Substitutions in a minibinder against CutA

The target was the divalent-cation tolerance protein CutA.

Target sequence: MTVQDLVVVYATFPDKDLAREVGRAAVEARLAACVNILPMAFSIYAWEGEVHDADETVAIFKTRTVQVDALMAEIIRLHPYDVPGMVALPVVAAPENYADWIRFETGAPFPPPPPVEEPPED

Starting binder sequence: SMEEVRRALEEIAEKVRANGSYSAEVKKFLEEFIFLLELYVRKGLTKKNKKVYLDMFKEAARKTFSDPKELEQAKEAIEEIVEIVLELLQ

The predicted pose of the binder on its target:
């Protein structure tokens, strides 16, 4: 199975508390399998003819292509900025068990598989 | 073999997409189910434990559909698709 169905959404937030709140909501809604939050980033960007800087928080969401529109919509809904900084990036490789974990965790309404062991006898 | 399962699921997905009696919501649900079913087979779905998995899949349908027709369509499709896949694993 290829990993063409896997996507990373890279998003910036004005502070770590908002990033944590949005990240938790996304994972609880199974829009992403996880989010990695880097609480301090220095952003340098061009805007209206000038170069600016800001302190920001980066959130990296691991998900599937089919969830990207819903995930981005949820981030936009909760973000204070009119134009939140975010992009979706393709995944080119992942270990198979990690890829499968992402797929199951973003597979609502279907649950992850049960633990291996239940005796089958029926 | 898993290649036979994958091919069968691709064909089933095509039939689901073409089914005029399914709502857009039923089609979306079944396409997601079909995608994950290959993974469930790799993670231990067999004839011996199929009841546990069928109960899980039907509960997902109950959480998704309040319309009795859509719910029944989804449950029937789940049973048929799982049976097709498990017959290929003999």
């Amino acid at each position: 199975m290829t990993v063409q169905d896997l996507v990373v959404v890279y998003a910036t937030f004005p502070d770590k508390d908002l990033a944590r709140e949005v990240g938790r909501a996304a994972v609880e809604a199974r829009l992403a399998a996880c989010v990695n939050i880097l609480p301090m980033a220095f952003s340098i960007y061009a805007w209206e003819g000038e170069v600016h800087d800001a302190d920001e928080t980066v959130a990296i969401f691991k998900t599937r292509t089919v969830q990207v529109d819903a995930l981005m919509a949820e981030i936009i809904r909760l973000h204070p900025y009119d134009v939140p900084g975010m992009v979706a990036l393709p995944v080119v490789a992942a270990p198979e068990n990690y890829a499968d974990w992402i797929r199951f965790e973003t597979g609502a309404p279907f649950p992850p598989p049960p633990p291996v062991e239940e005796p089958p006898e029926d | 073999s898993m290649e036979e399962v994958r091919r069968a699921l691709e064909e089933i997905a095509e039939k689901v997409r073409a089914n005029g009696s399914y709502s857009a919501e039923v089609k979306k649900f079944l396409e997601e189910f079909i995608f994950l079913l290959e993974l469930y087979v790799r993670k231990g779905l067999t004839k011996k434990n199929k009841k546990v998995y069928l109960d899980m899949f039907k509960e997902a349908a109950r959480k998704t559909f309040s319309d009795p027709k859509e719910l029944e369509q989804a449950k029937e499709a789940i049973e048929e698709i799982v049976e097709i896949v498990l017959e290929l694993l003999q």

Every structure and effect on binding described here is a computed estimate, not a measurement.

The predicted affinity conferred by the first candidate, F35Y+L39A, exceeded that of the starting design. In the binder's second helix, Phe35 had rested against target Met1, Arg64 and Arg103. Tyr35 left Met1 but added hydrogen bonds to target Asp5 and Arg64, plausibly a better fit for this charged patch. The smaller Ala39 gave up target Met1 and Arg103, kept Phe104 and met Asp100. Neither substitution could be credited alone, and the pair became the incumbent.

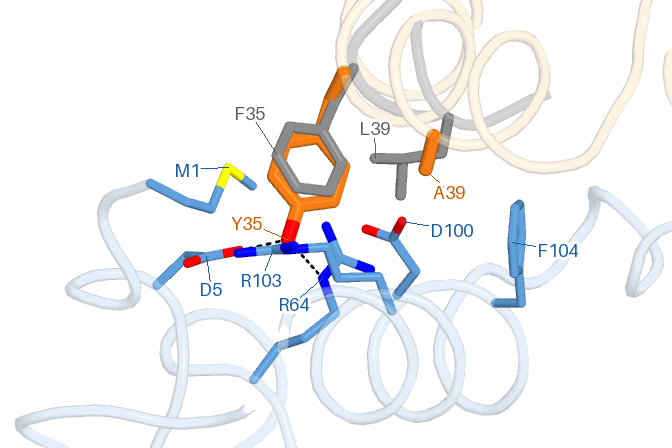
F35Y+L39A, with old side chains in gray, new ones in orange, and target Met1, Asp5, Arg64, Asp100, Arg103 and Phe104 in blue. The close-ups each come from a single predicted structure, whose polar contacts are dashed; the text counts only contacts that most of the models share.

What Y35E+A39L+T46S did in the model was reduce binding sharply. Glu35 lost the tyrosine's hydrogen bonds and only grazed target Arg64, perhaps because its charge suited nearby Asp5 poorly. Leu39 regained target Arg103 but left Asp100. Binder position 46, in a loop, made no lasting contact with either side chain.

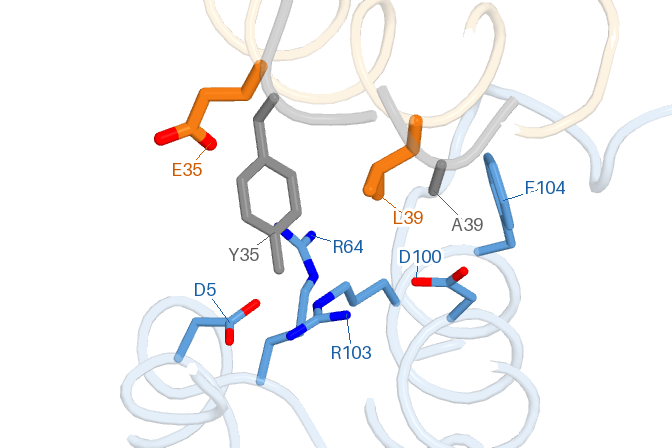
Y35E and A39L beside target Asp5, Arg64, Asp100, Arg103 and Phe104.

For predicted binding, E32H+F33I was very harmful. Binder Glu32 had formed a salt bridge with target Arg64, and both it and Phe33 had leaned on target Phe110. The candidate could not be placed reliably, so its contacts were unknown, though histidine could not have supplied the negative charge for that bridge.

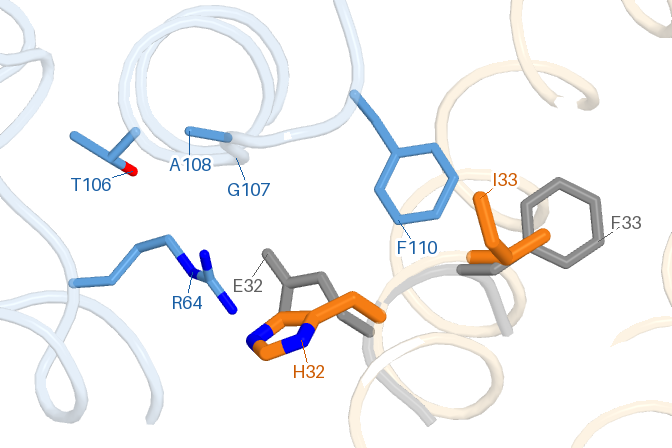
E32H+F33I overlaid on the incumbent's pose, near target Arg64, Gly107 and Phe110.

Had A39I+K43Q been made, binding would have been expected to weaken. Ile39 added target Met1 and Arg103 to the alanine's contacts. Gln43, further along the second helix, hydrogen-bonded to target Asp100 and kept Pro113 but lost Phe104. Binder Tyr35 also lost its hydrogen bond to target Arg64, so the extra packing may have come at a cost nearby.

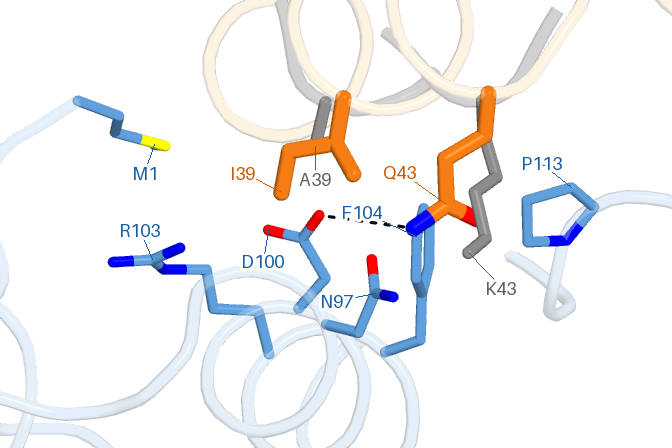
A39I+K43Q among target Met1, Asn97, Asp100, Arg103, Phe104 and Pro113.

Set against the incumbent, I34A+Y35F+L36Q was predicted to be far weaker. Lacking a hydroxyl, Phe35 made no hydrogen bonds and touched only target Asp5. Gln36 traded the leucine's packing on target Gly107 and Phe110 for a hydrogen bond to the Arg103 backbone. Binder position 34 had no stable target contact before or after.

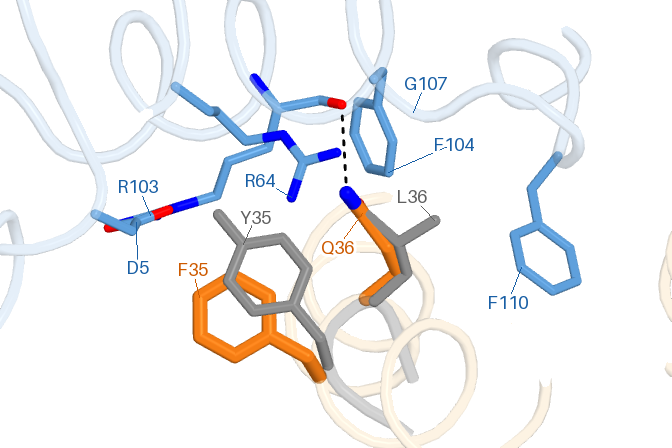
L36Q and Y35F with target Asp5, Arg64, Arg103, Phe104, Gly107 and Phe110.

The computed affinity conferred by F33L+L36Q+A39V surpassed the incumbent's. Leu33 stayed against target Phe110, which binder Phe57 now also reached. Gln36 again bonded to the target's Arg103 backbone, and Val39 added Arg103 to the alanine's contacts with Asp100 and Phe104. Because L36Q also appeared in the previous candidate, its neighbors evidently mattered, perhaps especially the retained Tyr35. This candidate became the incumbent.

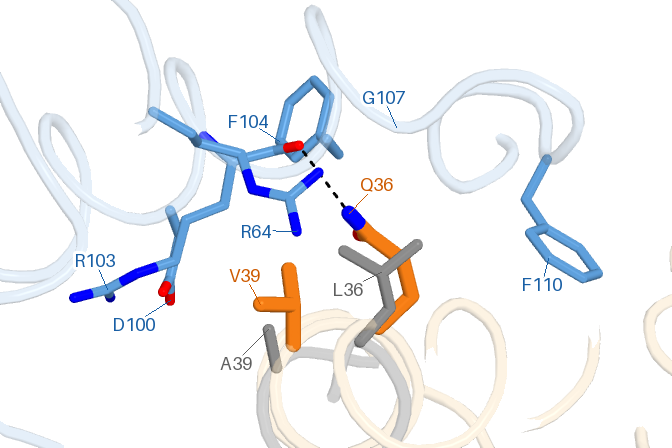
L36Q and A39V facing target Arg64, Asp100, Arg103, Phe104, Gly107 and Phe110.

What Y35F+Q36F did was lower predicted binding. Phe36 spread across target Arg64, Arg103, Phe104, Gly107 and Phe110, but the glutamine's backbone hydrogen bond disappeared, as did the incumbent Tyr35's bonds to target Asp5, Arg64 and Arg103. Broader hydrophobic contact apparently did not make up for those polar interactions.

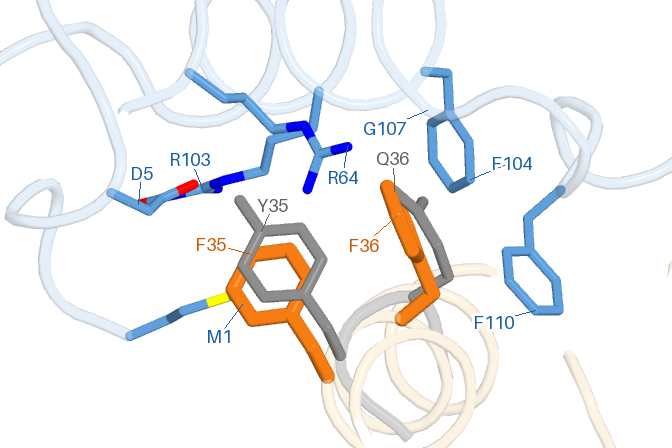
Y35F+Q36F against target Met1, Asp5, Arg64, Arg103, Phe104, Gly107 and Phe110.

For modeled binding, R6I+M56I was strongly detrimental. Ile6, in the binder's first helix, lost the arginine's faint touch on target Met1. Ile56, in the third, met target Pro111 and Pro114 just as methionine had. Contacts shifted around binder Val39, Tyr40 and Lys43, but did not clearly explain so large a drop.

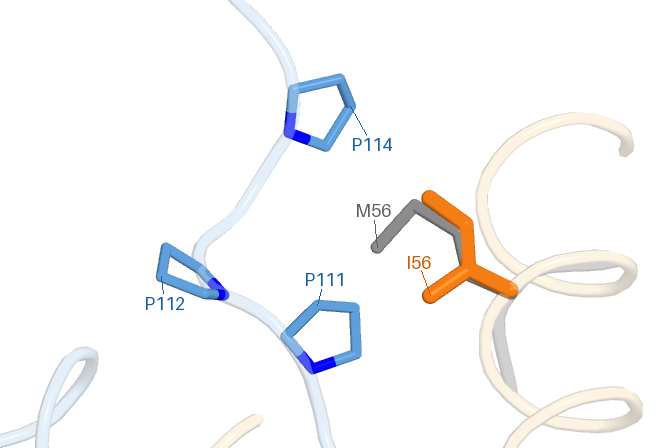
M56I beside target Pro111, Pro112 and Pro114.

Had F29W+Y35S been made, predicted binding would have been badly compromised. No dependable pose emerged. Binder Phe29 had lain against target Pro109 and Phe110, where tryptophan may have been too bulky. Serine kept a hydroxyl at position 35 but was probably too short to reach the tyrosine's partners.

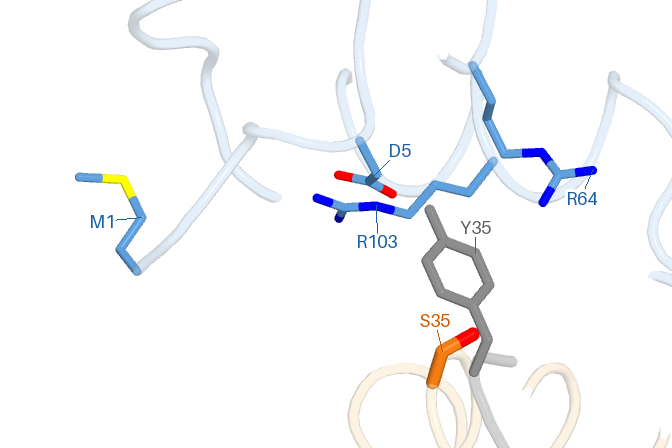
Y35S near target Met1, Asp5, Arg64 and Arg103.

Compared with the incumbent, Y40I+R42Q+A60L came out much weaker in the model, with no trustworthy placement. It removed binder Tyr40's hydrogen bond to the target's Pro111 backbone and Arg42's salt bridges to target Glu96 and Asp100. It also put a larger residue where Ala60 had nestled against target Pro109 and Phe110. Any of these could have contributed.

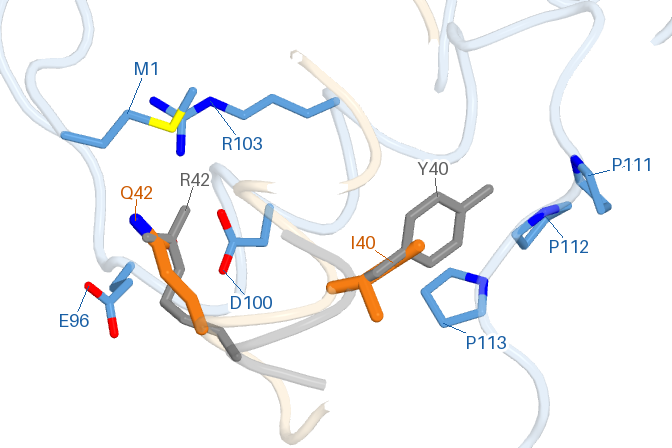
R42Q and Y40I overlaid on the incumbent's pose, near target Glu96, Asp100, Arg103, Pro111 and Pro113.

The expected affinity conferred by Y35E+E38N+R42G fell far short of the incumbent's, and the binder's position was uncertain. Binder Glu38 had touched target Met1, while Tyr35 and Arg42 had supplied much of the polar contact. Exchanging that ring and positive charge for an acid and a helix-weakening glycine plausibly disrupted this face.

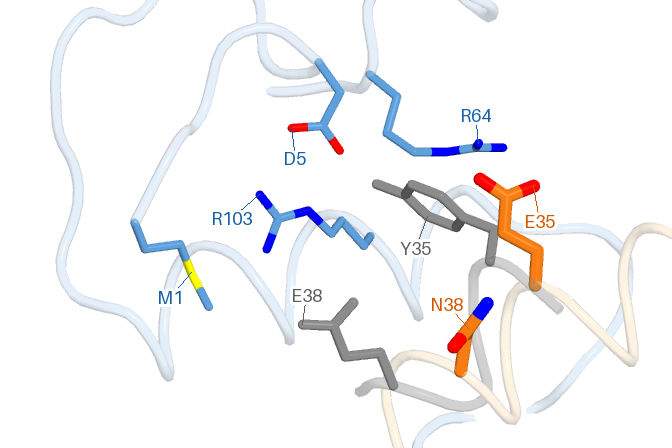
Y35E and E38N with target Met1, Asp5, Arg64 and Arg103.

What E38D+R42Q+V52L did was cut computed binding steeply. The shorter Asp38 no longer reached target Met1, neutral Gln42 lost target Glu96 and Asp100, and binder Lys43 let go of target Asn97 and Asp100. Leu52, like the valine, merely brushed target Pro114. This suggested that the target's acidic patch favored a long, positive side chain at binder position 42.

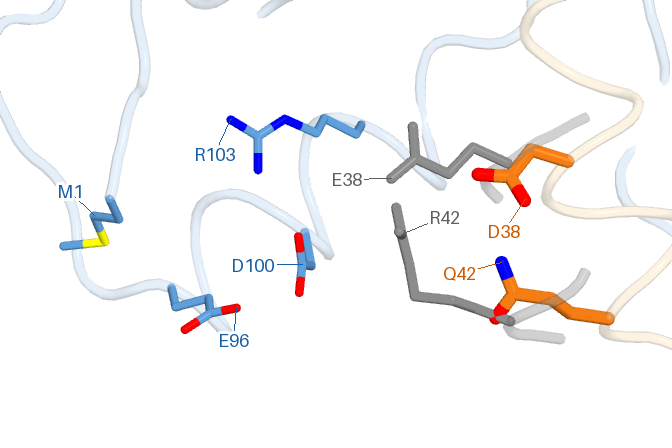
R42Q and E38D beside target Met1, Glu96, Asp100 and Arg103.

For predicted binding, Y35W+Q36K+Y53H was highly unfavorable. Trp35 touched only target Asp5 and made no hydrogen bonds. Lys36 bonded to the target backbone at Arg103, Thr106 and Ala108, but brought its positive charge near target Arg30 and Arg64. His53 kept the tyrosine's contact with target Pro114. Charge repulsion and the loss of Tyr35 may have outweighed the new bonds.

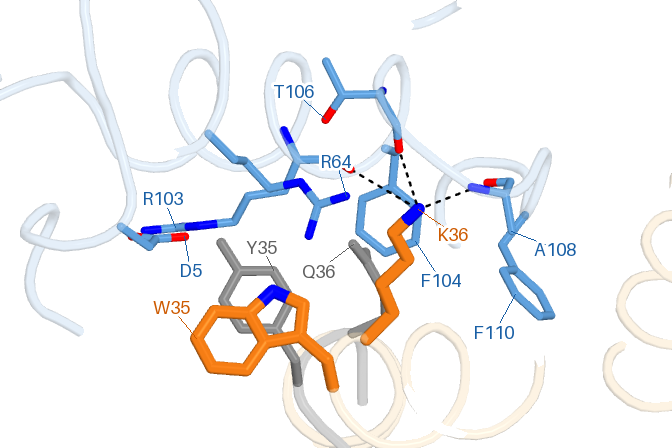
Q36K and Y35W among target Asp5, Arg64, Arg103, Phe104, Thr106, Ala108 and Phe110.

Had E32H+Q36H+Y53L been made, binding would have been expected to suffer greatly. As with the earlier E32H candidate, the model found no convincing pose, consistent with a need for the salt bridge to target Arg64. However, binder Gln36, bonded to the target's Arg103 backbone, and Tyr53, resting on target Pro114, were replaced too.

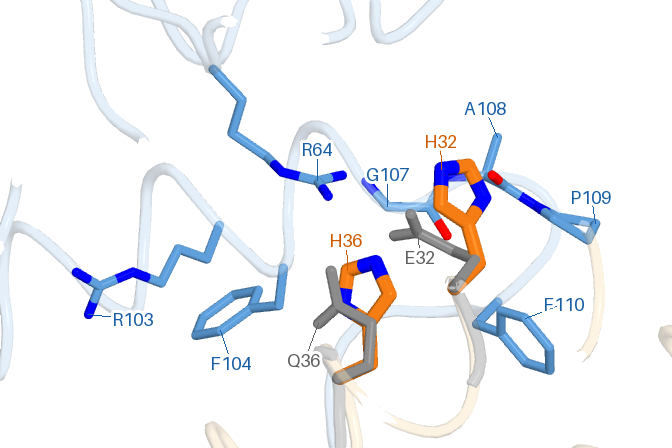
E32H and Q36H overlaid on the incumbent's pose, near target Arg64, Arg103, Gly107 and Phe110.

Next to the incumbent, F57M+T64K was computed to be far weaker and could not be positioned with confidence. In the binder's third helix, Phe57 had pressed on target Phe110, while Thr64 had hardly met target Pro109. Losing the contact between aromatic rings was a plausible cause, though it was not tested alone.

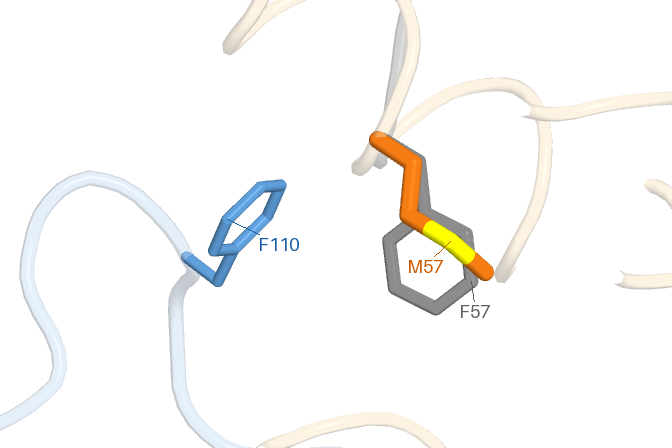
F57M next to target Phe110.

The modeled affinity conferred by E38Y+F57W trailed the incumbent's by a wide margin. Tyr38 still touched target Met1, and Trp57 still touched target Phe110. Binder Tyr40 gained target Phe104 and Lys43 lost target Pro113, but these small shifts left the size of the decline unexplained.

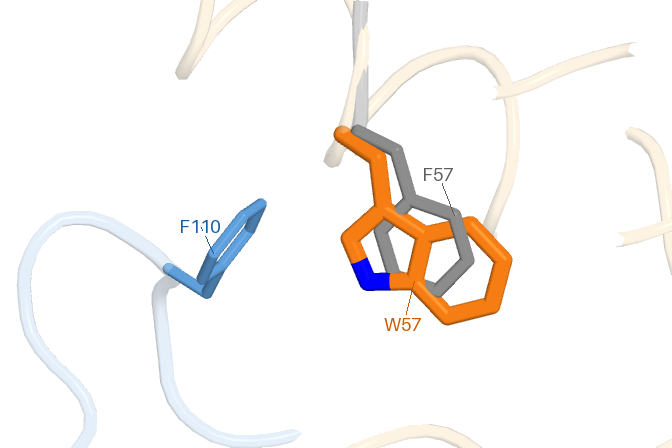
F57W alongside target Phe110.

What F29A+Y35H+K43I did was greatly diminish predicted binding, leaving the pose unresolved. Ala29 removed the ring that had covered target Pro109 and Phe110, His35 lacked the tyrosine's reach, and Ile43 could not reproduce the lysine's hydrogen bond to target Asn97. Their separate effects were unknown.

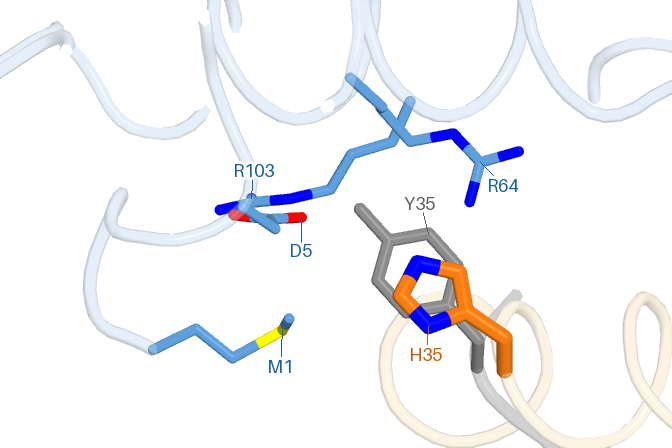
Y35H near target Met1, Asp5, Arg64 and Arg103.

For computed binding, R6Y+F29L was severely damaging. Tyr6 made no persistent target contact, while Leu29 kept the phenylalanine's partners, target Pro109 and Phe110. Binder Val39 lost target Arg103, but Lys43 gained a salt bridge to target Asp100, so the contacts offered no clear explanation.

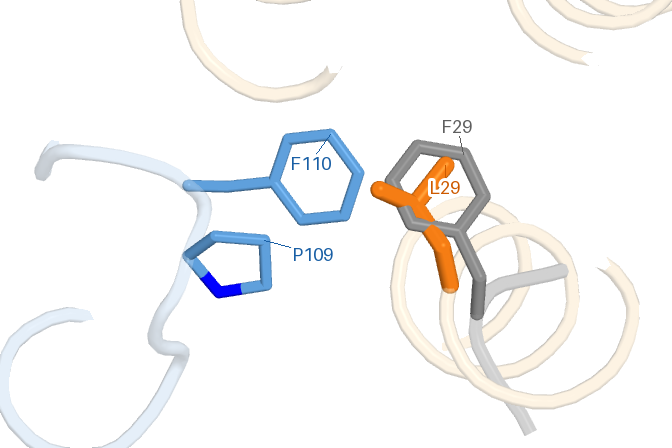
F29L against target Pro109 and Phe110.

The best design overall was the sixth candidate, which carried F33L+F35Y+L36Q+L39V relative to the start. It was predicted to bind better than the starting design, with a confidently modeled interface.

Final binder sequence: SMEEVRRALEEIAEKVRANGSYSAEVKKFLEELIYQLEVYVRKGLTKKNKKVYLDMFKEAARKTFSDPKELEQAKEAIEEIVEIVLELLQ

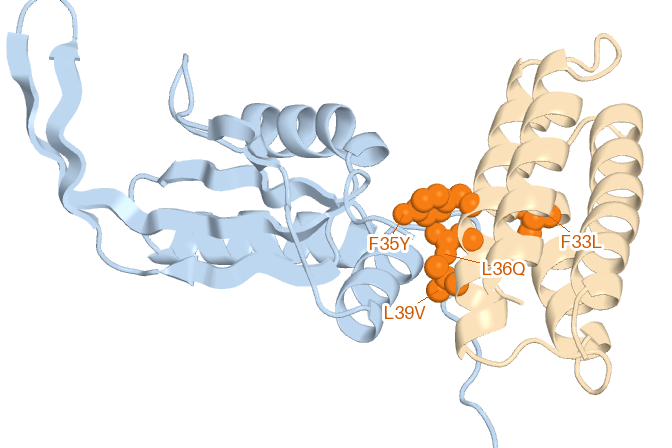
The final complex, with the target in pale blue, the binder in pale orange and side chains differing from the start as orange spheres.

The predictions favored a binder whose second helix matched the target's charged surface: Glu32 paired with target Arg64, Tyr35 hydrogen-bonded to target Asp5, Arg64 and Arg103, Arg42 paired with target Glu96 and Asp100, and Lys43 reached target Asn97. Between them, a neutral, polar Gln36 bonded to the target's Arg103 backbone and a compact Val39 sat against target Phe104.

The target's proline-rich tail favored mainly hydrophobic partners. Binder Phe29, Leu33, Phe57 and Ala60 gathered around target Phe110, while Tyr40, Tyr53 and Met56 lined the following prolines, with Tyr40 also bonding to the backbone.

The predictions argued against replacing binder Tyr35, removing the charges at 32 or 42, placing a positive charge at 36, or resizing the rings at 29 and 57. Since substitutions were always tested in groups, these preferences remained inferences, and additional contacts alone did not ensure stronger predicted binding.